# Fitting an antibody to a mixed polar and hydrophobic surface

An antibody at this site had to cover hydrophobic side chains without stranding the charged and amide groups beside them, which need new partners when they lose contact with water. The target was an Arm DNA-binding domain-containing protein from Acinetobacter, possibly a single domain of it, and the binder was an antibody Fv.

Target sequence: MSLTEIKVRQAHCKEKTCFLSDEDGLSLKIEPNGRKSWSYRYTDPKTKKRRRIQLGLYPDLSLKKARQVRDDFRDNNFCFEKET

Starting Fv: VH: QVQLQQSDAELVKPGASVKISCKASGYPSTKNNMHWVKQKPEQGLEWIGYINVKKGTAKYNEKFKGKATLTADKSSSTAYMQLNSLTSEDSAVYFCKMNYYDYWGQGTTLTVSS VL: DIVMTQSQKFMSTSLGNRVSVTCKASQNIDFMLAWFQQKPGQSPKTLIYSATNAASGVPDRFTGSGSGTDFTLTINNVQSEDLAEYFCQQFIYKPETFGGGTKLEIK

Structure prediction before any mutation:
């Protein structure tokens, strides 16, 4: 399910770090202390290993900008792809 | 094997335009981005942008908008960079590269002189 | 724009030594950094991608380390053919940016 600006702003996790999914490998990582950061998961095109990177902190990196970074990765073959 | 073959060196006058080519061979065609990089002695490397050869869409470094135009011919697996309104500041070696295959073209030297 | 800083412009060493080339990003780029080698008169060649992964055909004596903002290319057992300039590049944010380079000389 896609995120909205309201969902991102209001998101909280009580006891453990949690993730709220957007689309195509992008998610919001939320820590109990209230820190929010963008996470992108993809399959390395050379090694075929799944990898996860932290993009930047919300709100410094907005939902719109985080999606742009994800799309740039995908356009350059760092794609979140389902296993066939 | 992946190979990137660029067009030959160019000597041109100020105000002219030039079109540099980069032909790719030996690679899968499914996700093709061709990146372009400028290298001047003492000034290092600058990223110009990329073209998605399959879609024909480009993304530019703002510094090079209006200076560079990226195009592609999907049928020949060739990317092109046109540089307009040339000045001495455009004299450099220009490289194409593909991130997926970790390959660089051999470089095309552009000399702009009166 | 993210500034990539290679604080050492020149390094000199002897055959067989170990050298470390450093690169610092102006903000967090996680592991999305590549290292390139450029020999005089040649095009760059990729040595390391994603901070630590050696590219095909790269000798084991080249290793990459670091994440976040501080990255290191280590060359063990330096050989004469390692005479080159070494550049880092971030590729997480646009525009993609390069370090200023480090020229390695061998005495």
């Amino acid at each position: 399910m896609s995120l909205t600006e309201i969902k991102v702003r209001q998101a909280h996790c009580k006891e453990k770090t949690c993730f709220l999914s957007d689309e195509d490998g992008l998610s919001l990582k939320i820590e109990p202390n209230g820190r929010k950061s963008w996470s992108y998961r993809y399959t390395d095109p050379k090694t075929k290993k799944r990898r996860r990177i932290q993009l930047g902190l919300y709100p410094d990196l907005s939902l719109k900008k985080a999606r742009q970074v994800r799309d740039d990765f995908r356009d350059n073959n760092f794609c979140f792809e389902k296993e066939t | 094997q992946v190979q990137l073959q660029q067009s030959d060196a160019e000597l041109v006058k100020p105000g002219a335009s030039v079109k540099i080519s980069c032909k790719a061979s030996g690679y899968p065609s499914t996700k093709n981005n061709m990146h372009w990089v400028k290298q001047k002695p003492e000034q290092g490397l600058e990223w110009i942008g990329y073209i998605n050869v399959k879609k024909g869409t480009a993304k530019y470094n703002e510094k090079f908008k209006g200076k560079a135009t990226l195009t592609a011919d999907k049928s020949s697996s060739t990317a092109y960079m046109q540089l307009n309104s040339l000045t001495s500041e455009d004299s450099a070696v220009y490289f194409c590269k593909m991130n997926y295959y970790d390959y660089w073209g051999q470089g095309t030297t552009l000399t702009v002189s009166s | 724009d993210i500034v990539m800083t290679q604080s050492q412009k020149f390094m000199s060493t002897s055959l067989g030594n170990r050298v470390s080339v450093t690169c610092k990003a102006s903000q967090n780029i996680d592991f999305m950094l590549a290292w390139f080698q450029q020999k005089p008169g040649q095009s760059p060649k990729t040595l390391i991608y994603s901070a630590t992964n050696a590219a095909s055909g790269v000798p084991d004596r080249f290793t990459g380390s670091g994440s976040g903002t501080d990255f290191t290319l280590t060359i063990n057992n330096v050989q004469s053919e390692d005479l080159a300039e070494y550049f880092c590049q971030q590729f997480i944010y646009k525009p993609e940016t390069f370090g200023g380079g480090t020229k390695l000389e061998i005495k």

All structures and effects on binding here are a prediction model's presumably reasonable guesses, not measurements. Binder residues are marked HC (heavy chain) or LC (light chain) and numbered sequentially along each chain, not by an antibody scheme.

Initially, the HC made polar contacts with target D72, D75 and N76 on a helix, while the LC covered target I53 and L55 on a strand, F73 on the helix and F78 in a loop. Each round modified the baseline, meaning the best design so far.

## Round 1: LC Y93->H

LC Y93, in CDR-L3, rested against target V69. With histidine there, the design was predicted to underperform the baseline, and tyrosine stayed. The variant could not be placed reliably on the target, so its contacts offered no explanation.

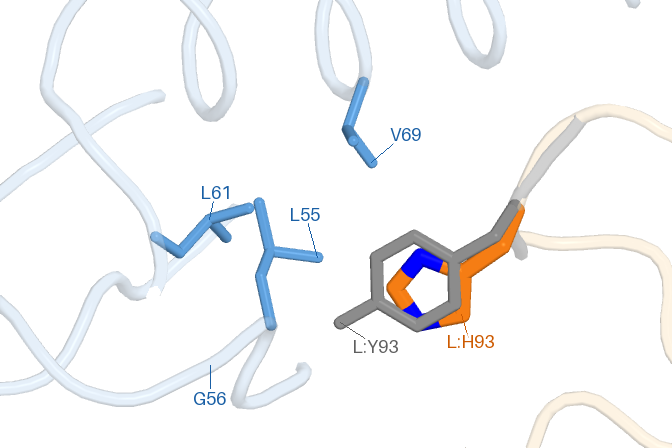
LC Y93->H laid onto the earlier design's pose, with the old side chain gray, the new one orange and target L55, G56, L61 and V69 blue. Throughout, dashed lines are the polar contacts of just the one model drawn; the text follows the consensus of the predictions, so the two can differ.

## Round 2: HC Y50->T

HC Y50, in CDR-H2, lay against target D75 and hydrogen-bonded to it. Relative to the baseline, threonine made a poorer predicted binder and was dropped. No dependable pose emerged. Threonine also has a hydroxyl, but probably holds it too near the backbone to reach the same carboxylate.

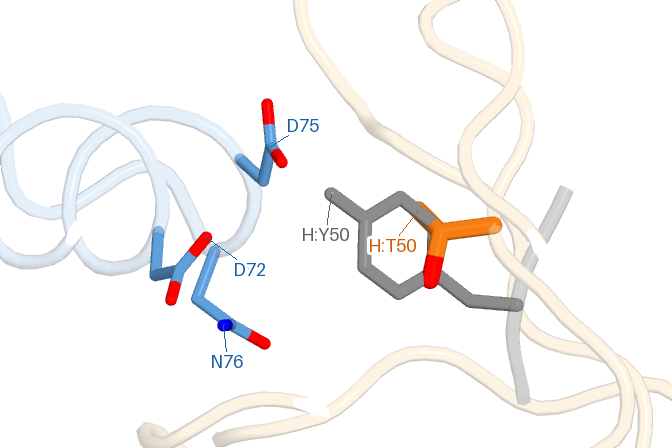
HC Y50->T with target D72, D75 and N76.

## Round 3: LC I92->L

LC I92, in CDR-L3, touched target L55 and F73. Changing it to leucine brought a large enhancement of predicted binding, and this became the baseline.

LC L92 kept only the contact with target F73, but the wider interface shifted. HC Y50 gained a hydrogen bond to target D72, while HC Y101 met target P45 and hydrogen-bonded to N77. HC Y100 left target P45, LC Y93 left target V69, and HC D102 lost its salt bridge to target K46. Leucine branches farther from the backbone than isoleucine, which may have let both chains settle more favorably.

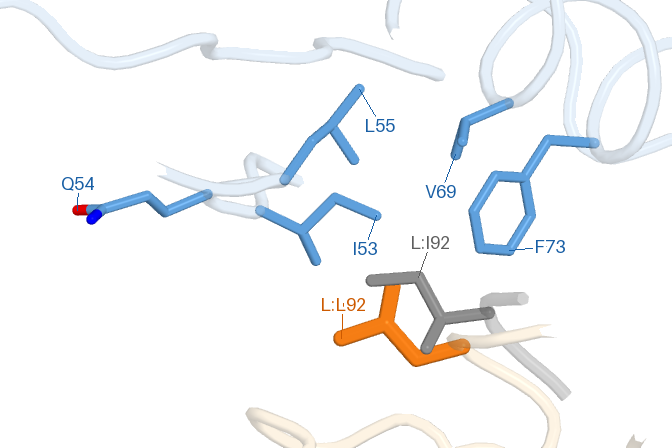
LC I92->L with target I53, Q54, L55, V69 and F73.

## Round 4: LC K94->L

LC K94, in CDR-L3, lay against target D72. The leucine variant was computed to underperform the baseline by a wide margin and was discarded. Its pose was uncertain, but replacing a positive side chain with a hydrocarbon plausibly left the aspartate with an unsuitable neighbor.

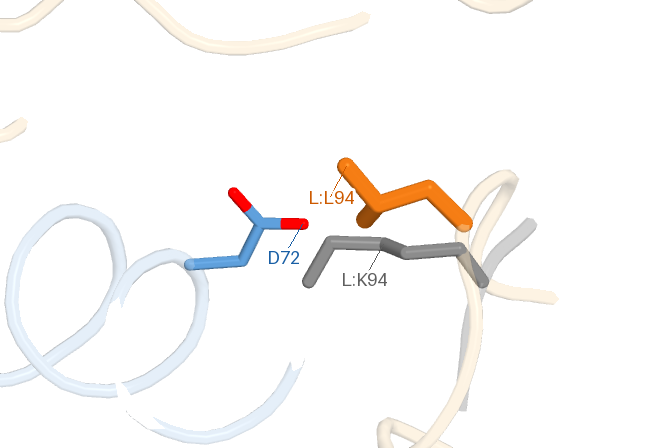
LC K94->L with target D72.

## Round 5: LC L92->Y

LC L92, in contact with target F73, was next changed to tyrosine. This made a far poorer predicted binder than the baseline, so leucine remained. No reliable placement was found. A large, rigid ring with a polar tip may not have fitted where the smaller aliphatic side chains had.

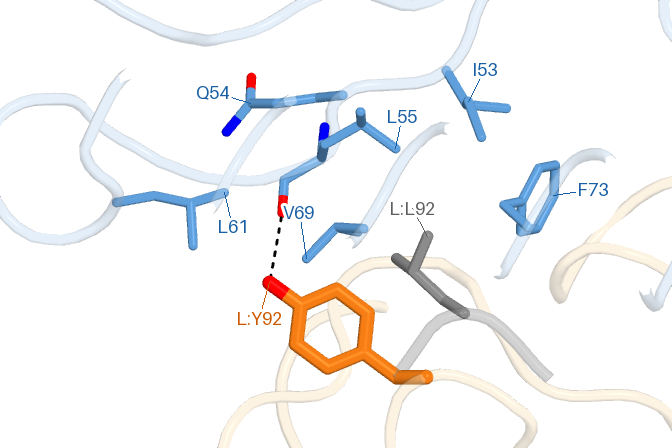
LC L92->Y with target I53, Q54, L55, L61, V69 and F73.

## Round 6: LC M32->F

LC M32, in CDR-L1, sat among target I53, F73 and F78. Substituting phenylalanine severely impaired modelled binding, and methionine stayed.

The ring touched target Y42, I53 and F73 but not F78, and LC D30 lost its hydrogen bond to the backbone of target Q54. The added bulk probably displaced the loop, a reminder that a hydrophobic side chain must also have a suitable shape.

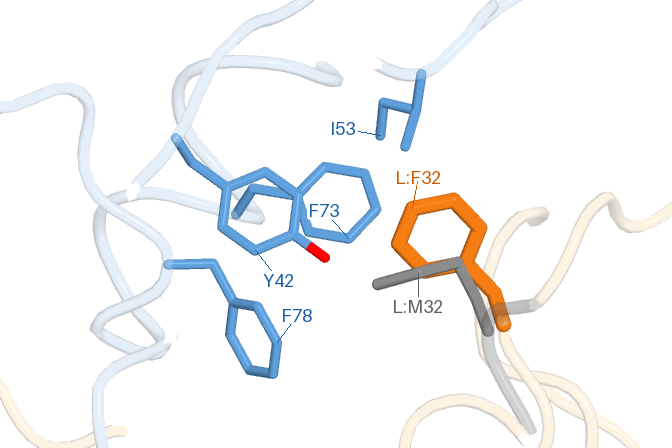
LC M32->F with target Y42, I53, F73 and F78.

## Round 7: HC Y100->H

HC Y100, in CDR-H3, leaned on target N76 and F78. The histidine variant was predicted to roughly match the baseline and was not adopted. HC H100 still touched target N76, although both it and LC M32 lost contact with target F78. The smaller ring apparently did enough of the same work.

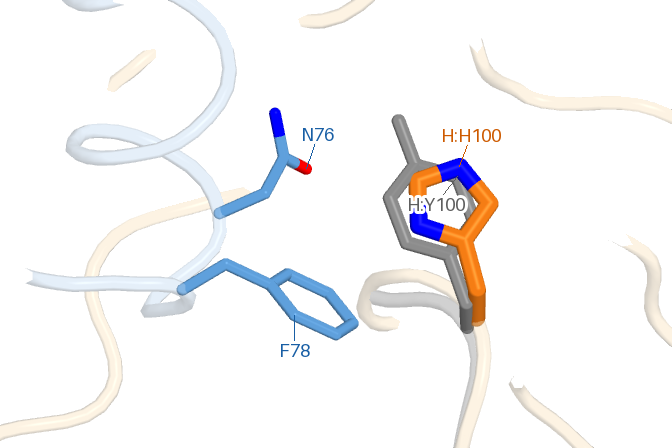
HC Y100->H with target N76 and F78.

## Round 8: LC F31->I

LC F31, in CDR-L1, spread across target Y42, R51, R52 and I53. Relative to the baseline, isoleucine made a better predicted binder and was carried forward.

LC I31 touched only target R51 and I53, so the contacts alone did not explain the gain. A compact side chain may simply have sat more comfortably against the strand.

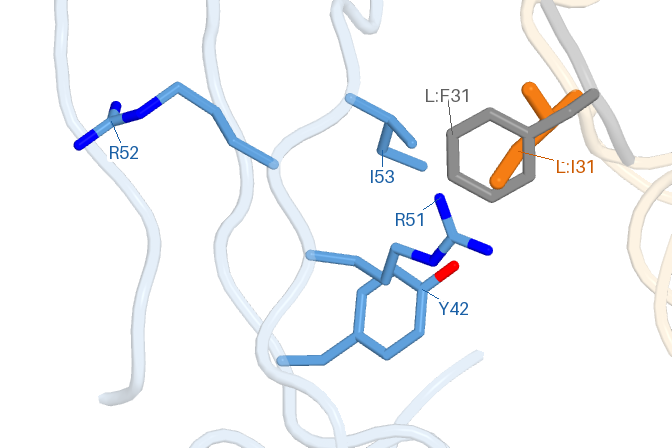
LC F31->I with target Y42, R51, R52 and I53.

## Round 9: LC F91->Q

LC F91, in CDR-L3, nestled against target F73 and F78. The change to glutamine caused a large impairment of computed binding and was rejected.

LC Q91 found no consistent partner. HC K59 also stopped packing against target D72, and HC Y101 lost its contact with target P45 and its hydrogen bond to N77. The aromatic cluster probably helped position both chains.

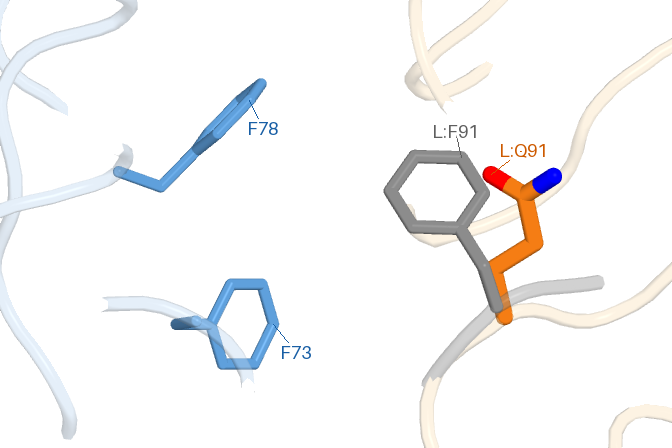
LC F91->Q with target F73 and F78.

## Round 10: HC Y101->Q

HC Y101, in CDR-H3, covered target loop residues P45, K46 and F78 and hydrogen-bonded to N77. With glutamine, the design was expected to underperform the baseline, so tyrosine was retained.

HC Q101 touched only target K46, and LC I31 slipped off target R51. Glutamine can form hydrogen bonds, but apparently lacked the reach and broad face to span these loops.

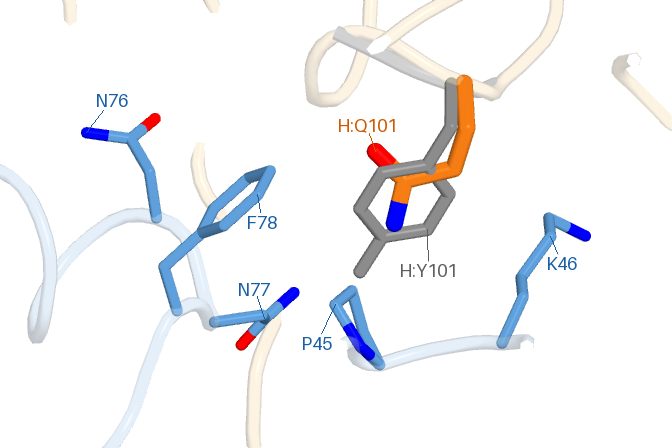
HC Y101->Q with target P45, K46, N76, N77 and F78.

## Round 11: LC M32->I

In this baseline, LC M32 contacted target I53 and F73. Isoleucine made an approximately equivalent predicted binder, and methionine was kept.

LC I32 had the same partners. LC Y93 moved its hydrogen bond from the backbone of target L55 to that of G56, and LC F91 lost contact with target F73. Together with round 6, this suggested room for a medium-sized hydrophobic side chain, branched or not.

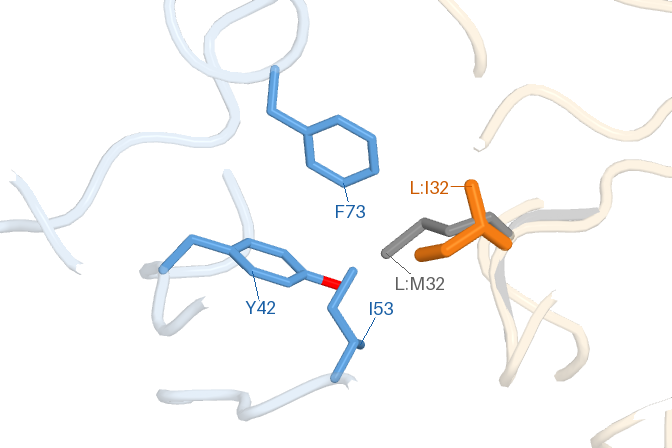
LC M32->I with target Y42, I53 and F73.

## Round 12: LC Y49->I

LC Y49, a framework residue, hydrogen-bonded to target D44 and lay against D44, K46 and F78. Replacing it with isoleucine greatly impaired predicted binding, and the baseline stood.

LC I49 only grazed target K46, while HC Y101 came away from target K46 and F78. Ring and hydroxyl had been removed together, so this substitution could not separate their contributions.

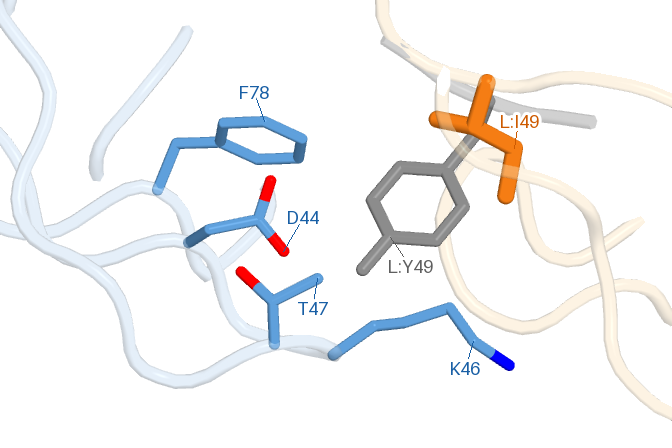
LC Y49->I with target D44, K46, T47 and F78.

## Round 13: HC Y100->G

HC Y100, still against target N76 and F78, was changed to glycine. The variant was predicted to fall far below the baseline and was set aside.

HC G100 merely brushed target D75 and N76. Packing was also lost between HC K59 and target D72, and between HC Y101 and target P45 and K46. Unlike histidine, glycine leaves a gap and frees the backbone, either of which could have unsettled CDR-H3.

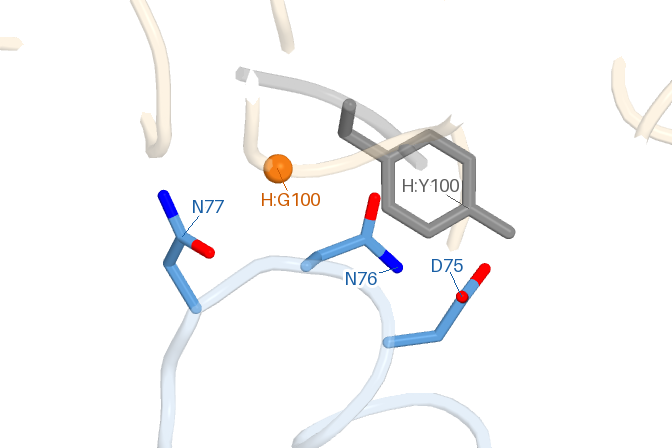
HC Y100->G with target D75, N76 and N77, the old binder laid onto the new pose.

## Round 14: LC Y93->H

LC Y93 now hydrogen-bonded to the backbone of target L55. Relative to this baseline, histidine made a better predicted binder and was adopted.

LC H93 kept that bond and added contact with target L61, while LC L92 came to rest on target L55. The same substitution had been unfavorable in round 1, before LC F31->I/I92->L. Those changes may have positioned the loop to suit the smaller ring, though their separate roles in the reversal were not tested.

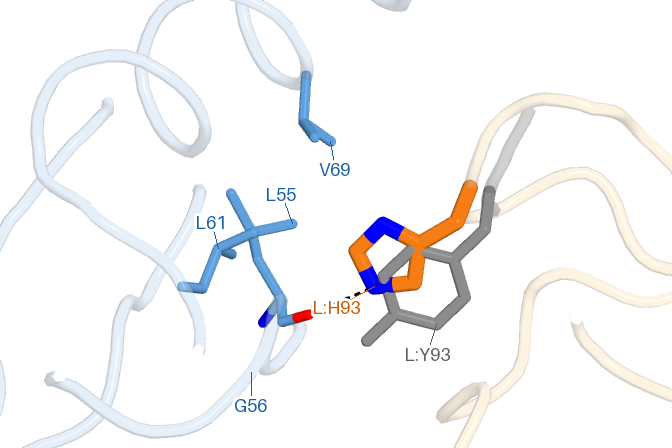
LC Y93->H with target L55, G56, L61 and V69.

## Round 15: HC Y100->G

Glycine was tried again in the updated baseline, where HC Y100 still touched target N76 and F78. A large impairment of modelled binding followed, and tyrosine stayed.

HC G100 made no lasting contact. LC M32 reached target Y42, but HC Y101 left target F78, and the hydrogen bonds from HC N52 to target D75 and from LC Y49 to target D44 disappeared. A ring here seemed to support the surrounding interface in both backgrounds.

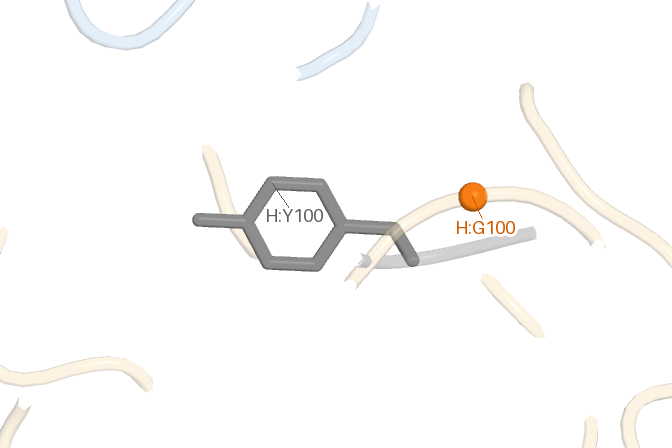
HC Y100->G, the old binder laid onto the new pose, with no target residue near enough to draw.

## Round 16: LC S50->D

LC S50, in CDR-L2, lightly touched target Y42, D44 and F78. The aspartate variant was computed to underperform the baseline and was not kept.

LC D50 put a negative charge close to target D44, making repulsion the likely cause. The HC K31 backbone gained a hydrogen bond to target N77, and HC Y50 traded its bond to target D72 for bonding and packing with N76. HC Y101, however, lost target P45 and F78.

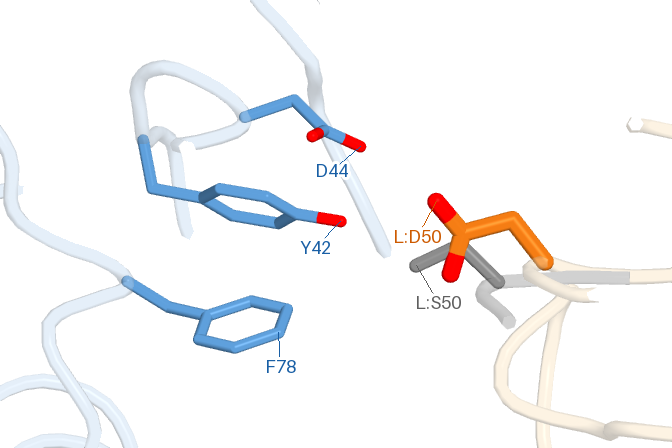
LC S50->D with target Y42, D44 and F78.

## Round 17: LC Y49->F

LC Y49 lay against target D44, K46 and F78, with a hydrogen bond to D44. Relative to the baseline, phenylalanine made a far poorer predicted binder and was rejected.

No trustworthy pose was available. Because phenylalanine lacks only the hydroxyl, however, the result pointed to the bond with target D44, which isoleucine could not supply either.

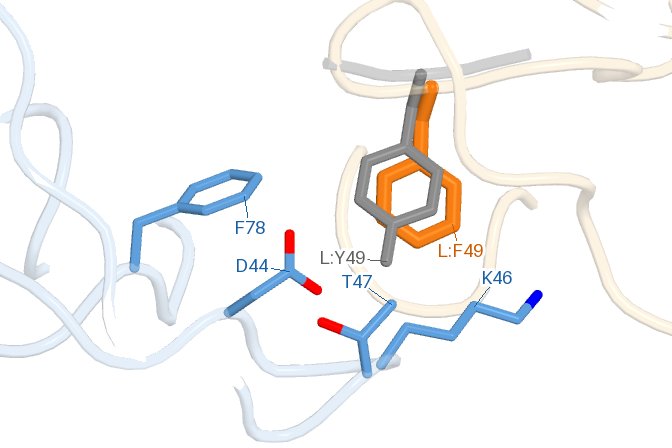
LC Y49->F with target D44, K46, T47 and F78.

## The final design and what this target wants

The best design was the baseline from round 14, carrying LC F31->I/I92->L/Y93->H. It was predicted to bind far better than the starting Fv, and its interface was modelled with confidence.

Final Fv: VH: QVQLQQSDAELVKPGASVKISCKASGYPSTKNNMHWVKQKPEQGLEWIGYINVKKGTAKYNEKFKGKATLTADKSSSTAYMQLNSLTSEDSAVYFCKMNYYDYWGQGTTLTVSS VL: DIVMTQSQKFMSTSLGNRVSVTCKASQNIDIMLAWFQQKPGQSPKTLIYSATNAASGVPDRFTGSGSGTDFTLTINNVQSEDLAEYFCQQFLHKPETFGGGTKLEIK

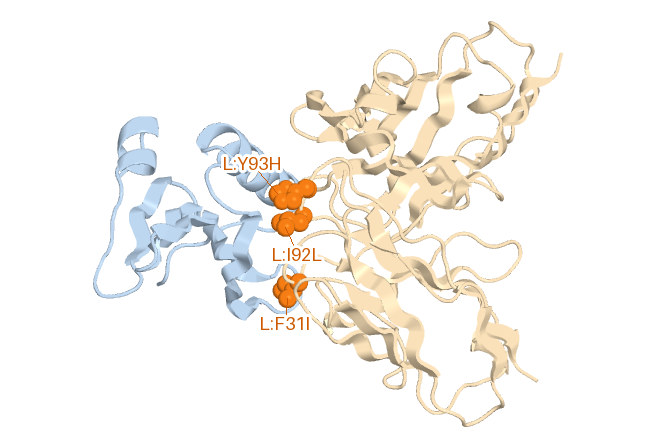
The whole final complex, with the target pale blue, the binder pale orange and the side chains that differ from the start as orange spheres.

Over the hydrophobic patch of target I53, L55, F73 and F78, the predictions favored closely sized side chains: isoleucine at LC 31, methionine or isoleucine at LC 32, phenylalanine at LC 91 and leucine at LC 92. Histidine at LC 93 was favored only after other positions had changed, so a rejected substitution can deserve another try in a new background.

Along the target's loops, the predictions favored tyrosine at LC 49 to bond with target D44, tyrosine at HC 101 to reach target N77, and either tyrosine or histidine at HC 100. Beside target D72 and D75, they favored keeping HC Y50 and the positive LC K94. The final model also paired HC K55 and K59 with these aspartates in salt bridges, and HC N33, H35 and N52 with the same helix through hydrogen bonds, although none of these was varied.

The predictions disfavored large rings at LC 32 and 92, glutamine in place of the rings at LC 91 and HC 101, threonine at HC 50 and glycine at HC 100. Near the target's aspartates, they argued against a hydrocarbon at LC 94, a negative charge at LC 50 and removal of the hydroxyl at LC 49.